Side-chain replacements in a nanobody against FliW

The target is FliW, a flagellar assembly factor from Bacilli. The site combines strands and loops, with hydrophobic side chains among polar and charged ones.

FliW sequence: MKLRTKHLGEVEVEESAIYTFEQGLPAFEEETSFVLLPFSSDDTFWMLQSMRTPKLALVIADPFVFFPDYRVELTDVVIEQLAIEKEEDVAIFSVLTLQEPFTNTTANLQAPIVLNAAEKKGKQMVGTDTAFKTKHPLFPRDQKQAATEAKGGSSC

Starting nanobody: QVQLQESGGGLVQPGSSLRLSCAASGFTFDEYFMHWVRQAPGKGPEWVSIISERSDVINYATSVKGRFSISRDNPSKTLYLQMNSLRPEDSAVYYCARDTYPWLPDYFLDLDFEYRGQGTQVTVSS

The two are predicted to dock like this:
């Protein structure tokens, strides 16, 4: 099917990329259907795009690429709400706050997006580990320098 | 430089109405989602409302739905919050806030917006 989006224009959507957020997202509880769209060629960055609202999208990333010590423990409530049966069906993403320049972008490690790829369900959960905050720099100082030089400025 | 300046607060009785304004400058106002956030003394910030750049996406915190109305006037670069049926628990400093990036809402649980004004005090006392 075709979907109009603000940030990517009109895109072709596969049914397998559509997720149900039965409780929506905080502040957007009425938005219960989102599509996961590629935002980079290496599958590191994605857009979680509302199926209903073209202007509503979140830029998300695989946090384990950027934060090797990051850990998420799913509560029994989250496991039940997402109908998770196998660990391999779980995908974890961090919501990004984009900055200009992109190398100043931060990731929210406190409240990851949790997806069940088998049941096509999703939720934002809040972790309890106080070491993980809402604004972790995506690129440390040396990484920022290398990313800027290698790409000619942009990785989005 | 981004500037946001709230006004319209005051001391009112329960059941009263107030209209807050937020004057914006230093950026392309009609490219950004805008928010109202409030903070009572000794409490953390509380998100109140969001409005898209063309006012076609609007949402409210459950505590204010049906009583508060967010609006904007893009030609005058002004954001508004109409607050009706005010209650003592609405007493707070009210801030307008801009998202960090155009057309993408910031999604913080701690509500630590980079771009916000100095706030306007609303006090509802019986």
């Amino acid at each position: 099917m075709k979907l109009r989006t603000k940030h990517l224009g009109e895109v072709e959507v596969e049914e397998s990329a559509i997720y149900t957020f039965e409780q929506g997202l905080p502040a957007f509880e009425e938005e219960t259907s989102f599509v996961l769209l590629p935002f980079s060629s290496d599958d590191t960055f994605w857009m979680l795009q509302s199926m209903r609202t073209p202007k509503l999208a979140l830029v998300i990333a695989d946090p384990f690429v950027f934060f090797p010590d990051y850990r998420v423990e799913l509560t029994d409530v989250v496991i039940e709400q997402l109908a998770i049966e196998k660990e391999e069906d779980v995908a974890i993403f961090s919501v990004l706050t984009l900055q200009e320049p992109f190398t100043n972008t931060t990731a929210n490690l406190q409240a990851p997006i949790v997806l069940n790829a088998a049941e096509k369900k999703g939720k934002q959960m809040v972790g309890t580990d106080t070491a993980f905050k809402t604004k972790h720099p995506l690129f440390p100082r040396d990484q920022k320098q290398a990313a800027t030089e290698a790409k000619g400025g942009s990785s989005c | 430089q981004v500037q946001l300046q709230e006004s319209g607060g005051g001391l009112v009785q329960p059941g009263s109405s107030l209209r807050l304004s937020c004057a914006a400058s230093g950026f392309t106002f009609d490219e950004y989602f805008m928010h109202w956030v409030r903070q009572a003394p000794g409490k953390g910030p509380e998100w109140v409302s969001i409005i898209s750049e063309r006012s076609d996406v609007i949402n409210y915190a459950t505590s204010v739905k049906g009583r508060f109305s967010i609006s904007r006037d893009n030609p005058s670069k002004t954001l508004y919050l109409q607050m009706n049926s005010l209650r003592p628990e609405d007493s707070a400093v009210y801030y307008c806030a801009r998202d960090t990036y155009p057309w993408l809402p910031d999604y913080f649980l701690d509500l630590d917006f980079e771009y916000r004004g100095q706030g306007t005090q609303v006090t509802v006392s019986s």

Residues are numbered sequentially along each chain, without an antibody numbering scheme. Initially, the nanobody's CDR2 meets FliW around F28 and K55, while CDR3 reaches target residues including H7, L58, L98 and K135. All structures and binding effects here are model predictions, and experiments might show something different. Each variant is built from and compared with the incumbent, the best design so far.

1. R54→D in CDR2 improves predicted binding. The arginine only grazes target K55, whereas aspartate forms a salt bridge with it, joining binder E53 and D56. Exchanging a like charge for an opposite one probably explains the gain, and D54 is carried forward.

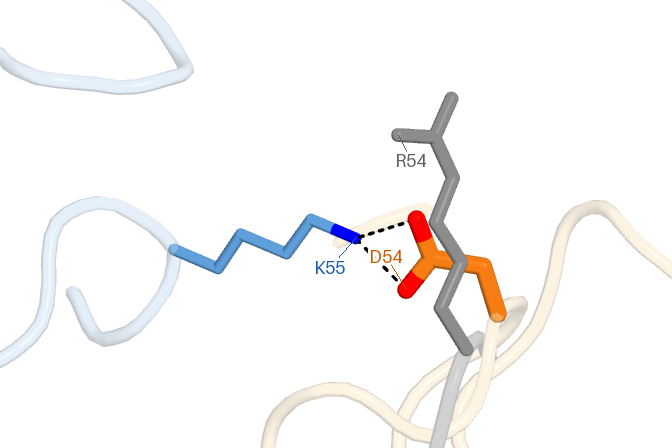
R54→D beside target K55, with the old side chain gray, the new one orange and target residues blue. Each close-up shows one of several predicted models, with close polar atoms joined by dashes; the text counts only contacts that most of the models share.

2. E53→D with L104→A greatly reduces predicted binding. Binder D53 keeps the salt bridge to target K55 and adds one to K6, but no longer packs against K55. In CDR3, alanine gives up leucine's contacts with target H7 and L98, and binder W103 changes partners. Lost hydrophobic packing is a plausible cause, though either replacement could be responsible. Neither is kept.

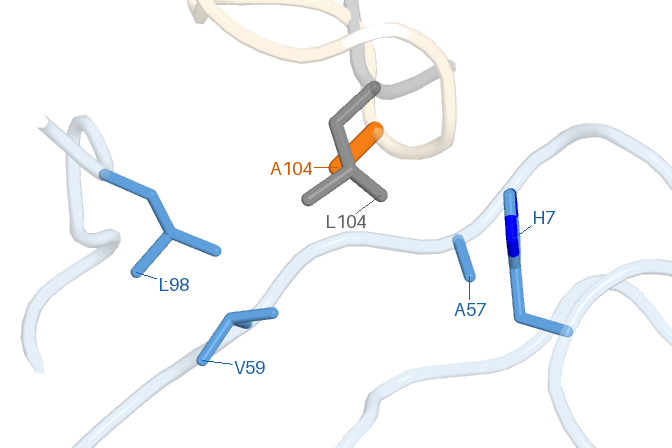
L104→A with target H7, A57, V59 and L98.

3. F108→P in CDR3 leaves predicted binding essentially unchanged. Phenylalanine lies against target T97 and K135, while proline meets A27 and F28 instead, and binder Y107 gains contact with target Q124. The exchange appears roughly even, so the incumbent stays.

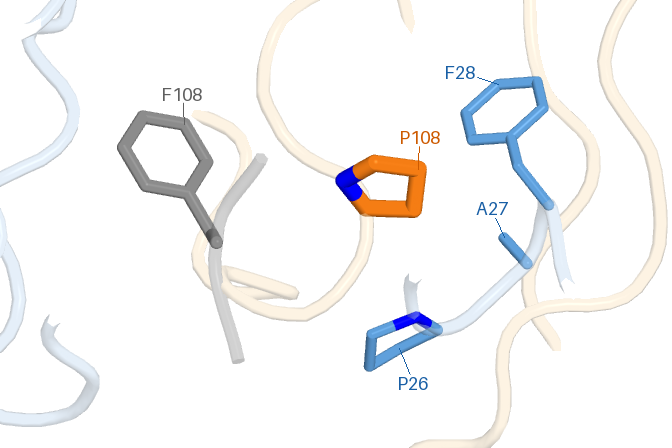
F108→P with target P26, A27 and F28, the old binder overlaid on the new pose.

4. With S52→F in CDR2, the modelled interaction gets much stronger. Serine hardly reaches target K55, but the ring rests against F28, K55 and L56. It probably covers nonpolar surface that serine leaves open, including the lysine's hydrocarbon stem. Elsewhere, binder Y101 gains contact with target E100, and binder V57 loosens from target T53. F52 joins D54 in the incumbent.

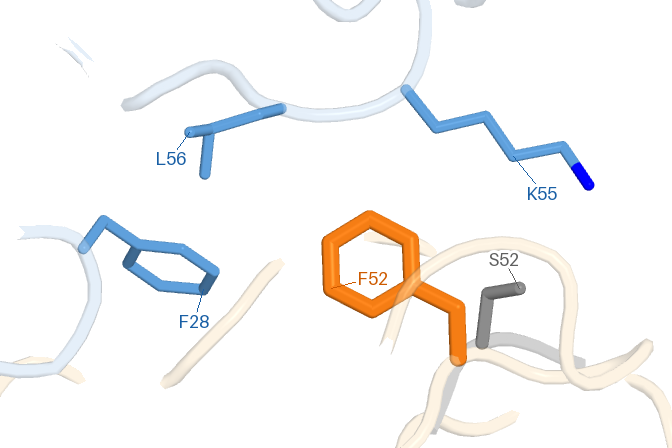
S52→F with target F28, K55 and L56.

5. E53→L together with F108→P is predicted to diminish binding sharply. Leucine loses glutamate's salt bridge and packing with target K55. Proline leaves target T97 and K135 for L25, P26, L58 and Q124, and binder D112 loses its salt bridge to target K135. Because proline alone is tolerated in variant 3, suspicion falls on losing E53, although the proline sits differently here and the background has changed. Both replacements are dropped.

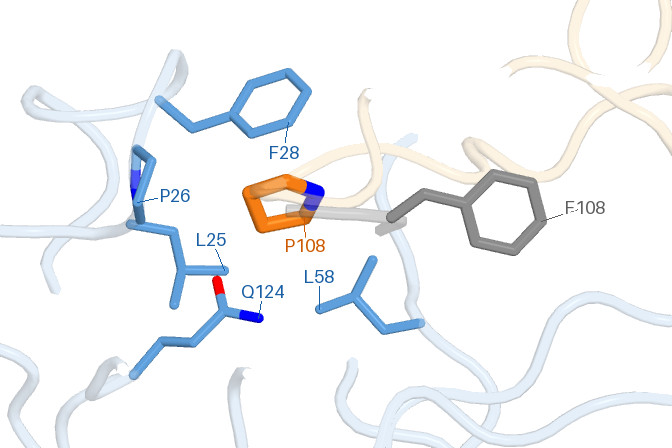
F108→P with target L25, P26, F28, L58 and Q124, the old binder overlaid on the new pose.

6. V57→D in CDR2 weakens the modelled interaction. Both side chains merely brush target T53, but binder D56 loses its packing against target K55. Another carboxylate, with no salt bridge of its own, may unsettle this already acidic loop. Valine stays.

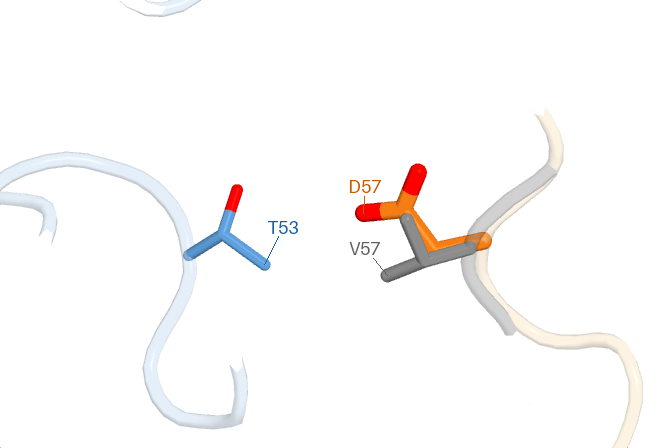
V57→D beside target T53.

7. W103→G and Y107→D, both in CDR3, are together predicted to boost binding. Glycine sheds tryptophan's contact with target K6 but preserves the backbone hydrogen bond to H7. Tyrosine lies against target L25, P26, F28, L58 and Q124, whereas aspartate contacts V95 and N108 and hydrogen-bonds to N108 and Q124, whose amides suit a carboxylate. Binder F108 moves from target T97 and K135 to P26, while binder V57 and N59 settle against target F28. The gain could come from either replacement or from this repacking, and both enter the incumbent.

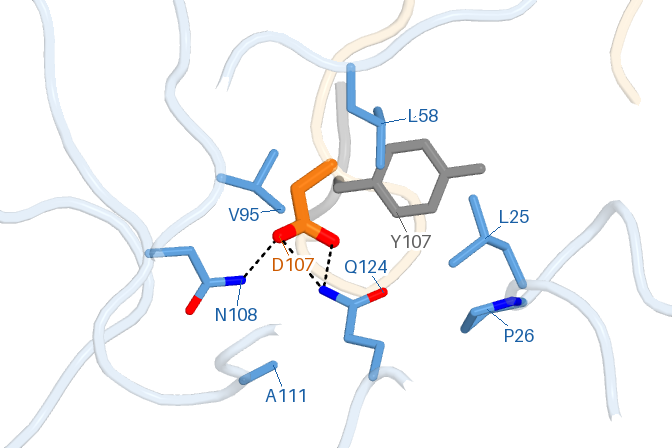
Y107→D with target L25, P26, L58, V95, N108, A111 and Q124.

8. D106→L in CDR3 makes the modelled interaction much weaker. Aspartate only skims target L58 and T97. Leucine sits more firmly against T97, but binder F52 and F108 both lose contact with target L56. The aspartate may support a loop shape that lets other residues pack, and it is retained.

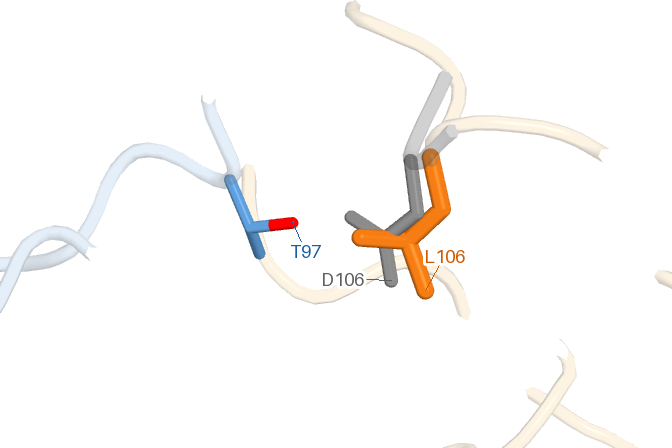
D106→L beside target T97.

9. After T100→S in CDR3, predicted binding is about the same. Threonine's packing against target T97 and Q99 gives way to a hydrogen bond with Q99, which may offset the missing methyl group. The incumbent keeps threonine.

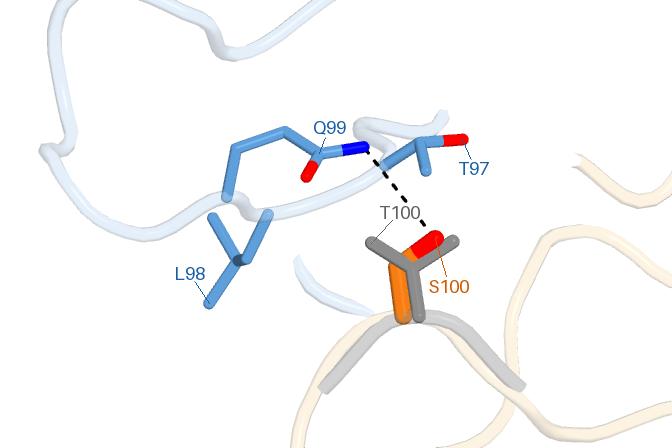
T100→S with target T97, L98 and Q99.

10. P105→Y in CDR3 strongly reduces predicted binding. Proline lightly touches target L56, A57 and L58, and tyrosine makes fuller contact with both leucines. However, binder V57 and N59 lose target F28, and binder L104 loses target V59. Added bulk or the loss of proline's rigidity probably disturbs the surrounding fit, and the variant is set aside.

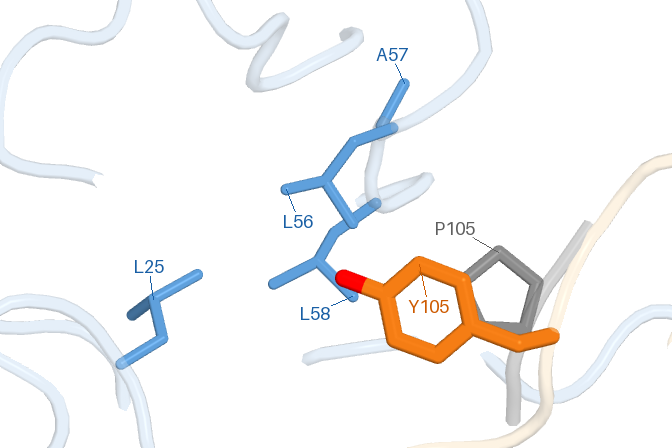
P105→Y with target L25, L56, A57 and L58.

11. Y101→M in CDR3 has little effect on predicted binding. Either side chain rests against target L98, suggesting that this contact does not require an aromatic ring. Binder F52 loses contact with target L56 at no evident cost, so that loss alone is unlikely to explain variant 8. Tyrosine remains.

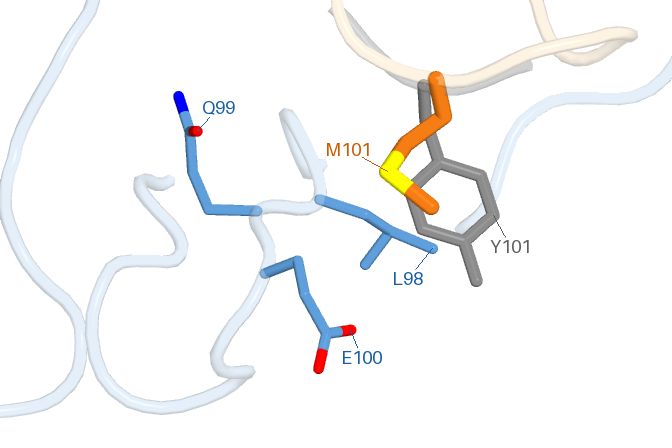
Y101→M with target L98, Q99 and E100.

12. F108→P, now alongside binder G103 and D107, leaves the modelled interaction about as strong as before. In this incumbent, phenylalanine covers target P26, A27, F28 and L56, while proline contacts P26 and L58. Binder P105 picks up target F28 as binder V57 and N59 release it, and binder K65 gains a salt bridge to target E30. These shifts seem to balance, and F108 stays.

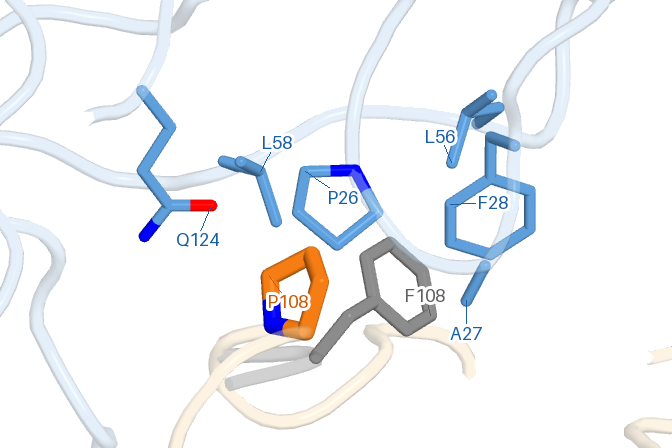
F108→P with target P26, A27, F28, L56, L58 and Q124.

13. T100→I is predicted to diminish binding. Isoleucine contacts target T97 and Q99 as threonine does, but binder E114 loses its hydrogen bond to Q99. Since serine is tolerated, a small side chain bearing a hydroxyl seems to suit this polar spot better than a larger hydrocarbon. The incumbent stands.

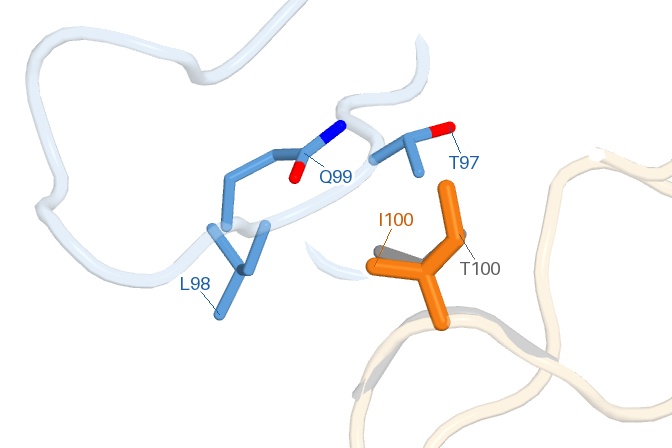
T100→I with target T97, L98 and Q99.

14. With D56→G and L104→I, predicted binding is reduced. Glycine removes a salt bridge and packing with target K55, while isoleucine retains leucine's contacts with target H7, V59 and L98. The missing aspartate is the likelier cause, though isoleucine's different branching may also matter. Neither replacement is adopted.

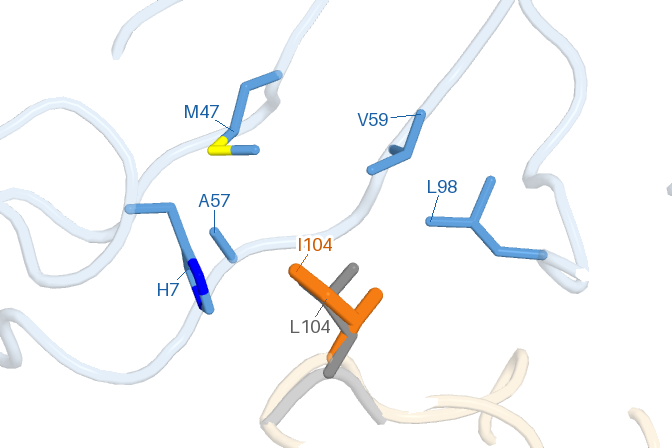
L104→I with target H7, M47, A57, V59 and L98.

15. F52→S with D54→R restores two starting residues, and the modelled interaction gets weaker. Serine loses the ring's contacts with target F28, K55 and L56, and arginine cannot form the salt bridge to K55. This agrees with variants 1 and 4, and the incumbent keeps F52 and D54.

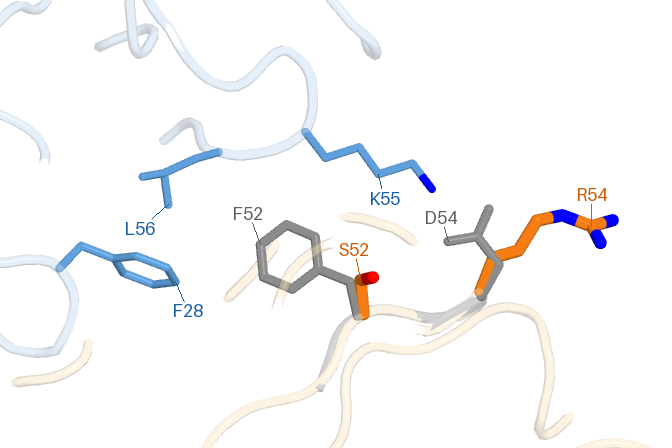
F52→S and D54→R with target F28, K55 and L56.

16. V57→I with L104→A reduces predicted binding. Isoleucine only grazes target F28, against which valine packs. Alanine loses target V59 and L98 and scarcely reaches H7, while binder F52 and N59 also lose packing. Both variants containing A104 fare worse, suggesting a need for hydrophobic bulk there, but neither isolates that replacement. The pair is discarded.

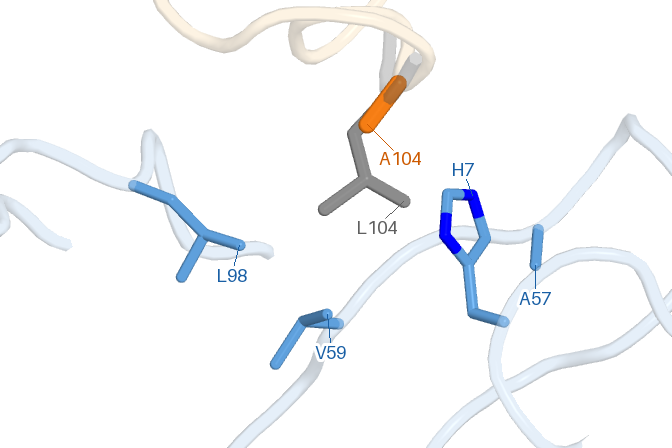
L104→A with target H7, A57, V59 and L98.

The best design is variant 7, which carries S52→F, R54→D, W103→G and Y107→D. Its predicted binding is greatly improved over the start, and its interface is modelled with confidence.

Final nanobody: QVQLQESGGGLVQPGSSLRLSCAASGFTFDEYFMHWVRQAPGKGPEWVSIIFEDSDVINYATSVKGRFSISRDNPSKTLYLQMNSLRPEDSAVYYCARDTYPGLPDDFLDLDFEYRGQGTQVTVSS

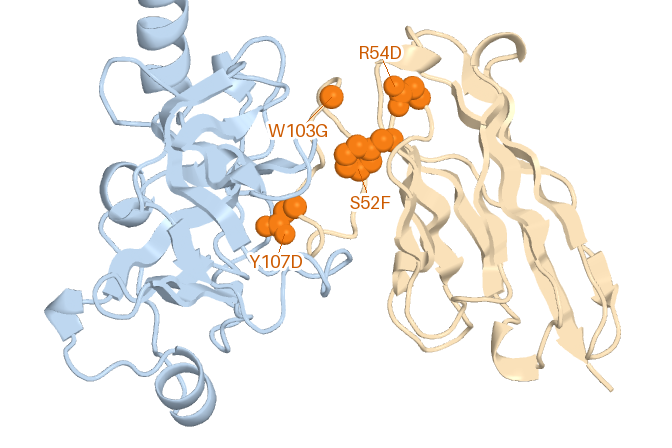
The final complex, with FliW pale blue, the nanobody pale orange and side chains that differ from the start as orange spheres.

In CDR2, the predictions favor an aromatic side chain at binder position 52, against target F28, K55 and L56, and acidic residues at 53, 54 and 56 around target K55. F52 and D54 are each supported by a single replacement, while the evidence for E53 and D56 comes from paired changes.

In CDR3, they favor a sizeable hydrophobic residue at binder position 104, facing target H7, V59 and L98, and a small hydroxyl-bearing one at 100, beside target Q99. Binder G103 and D107 are favored as a pair, with the aspartate hydrogen-bonding to target N108 and Q124. Binder positions 101 and 108 are more permissive, accepting methionine and proline respectively.

The predictions argue against aspartate at binder position 57, isoleucine at 100, tyrosine at 105 and leucine at 106. The last two show that a side chain can gain contact for itself while costing packing elsewhere in the interface.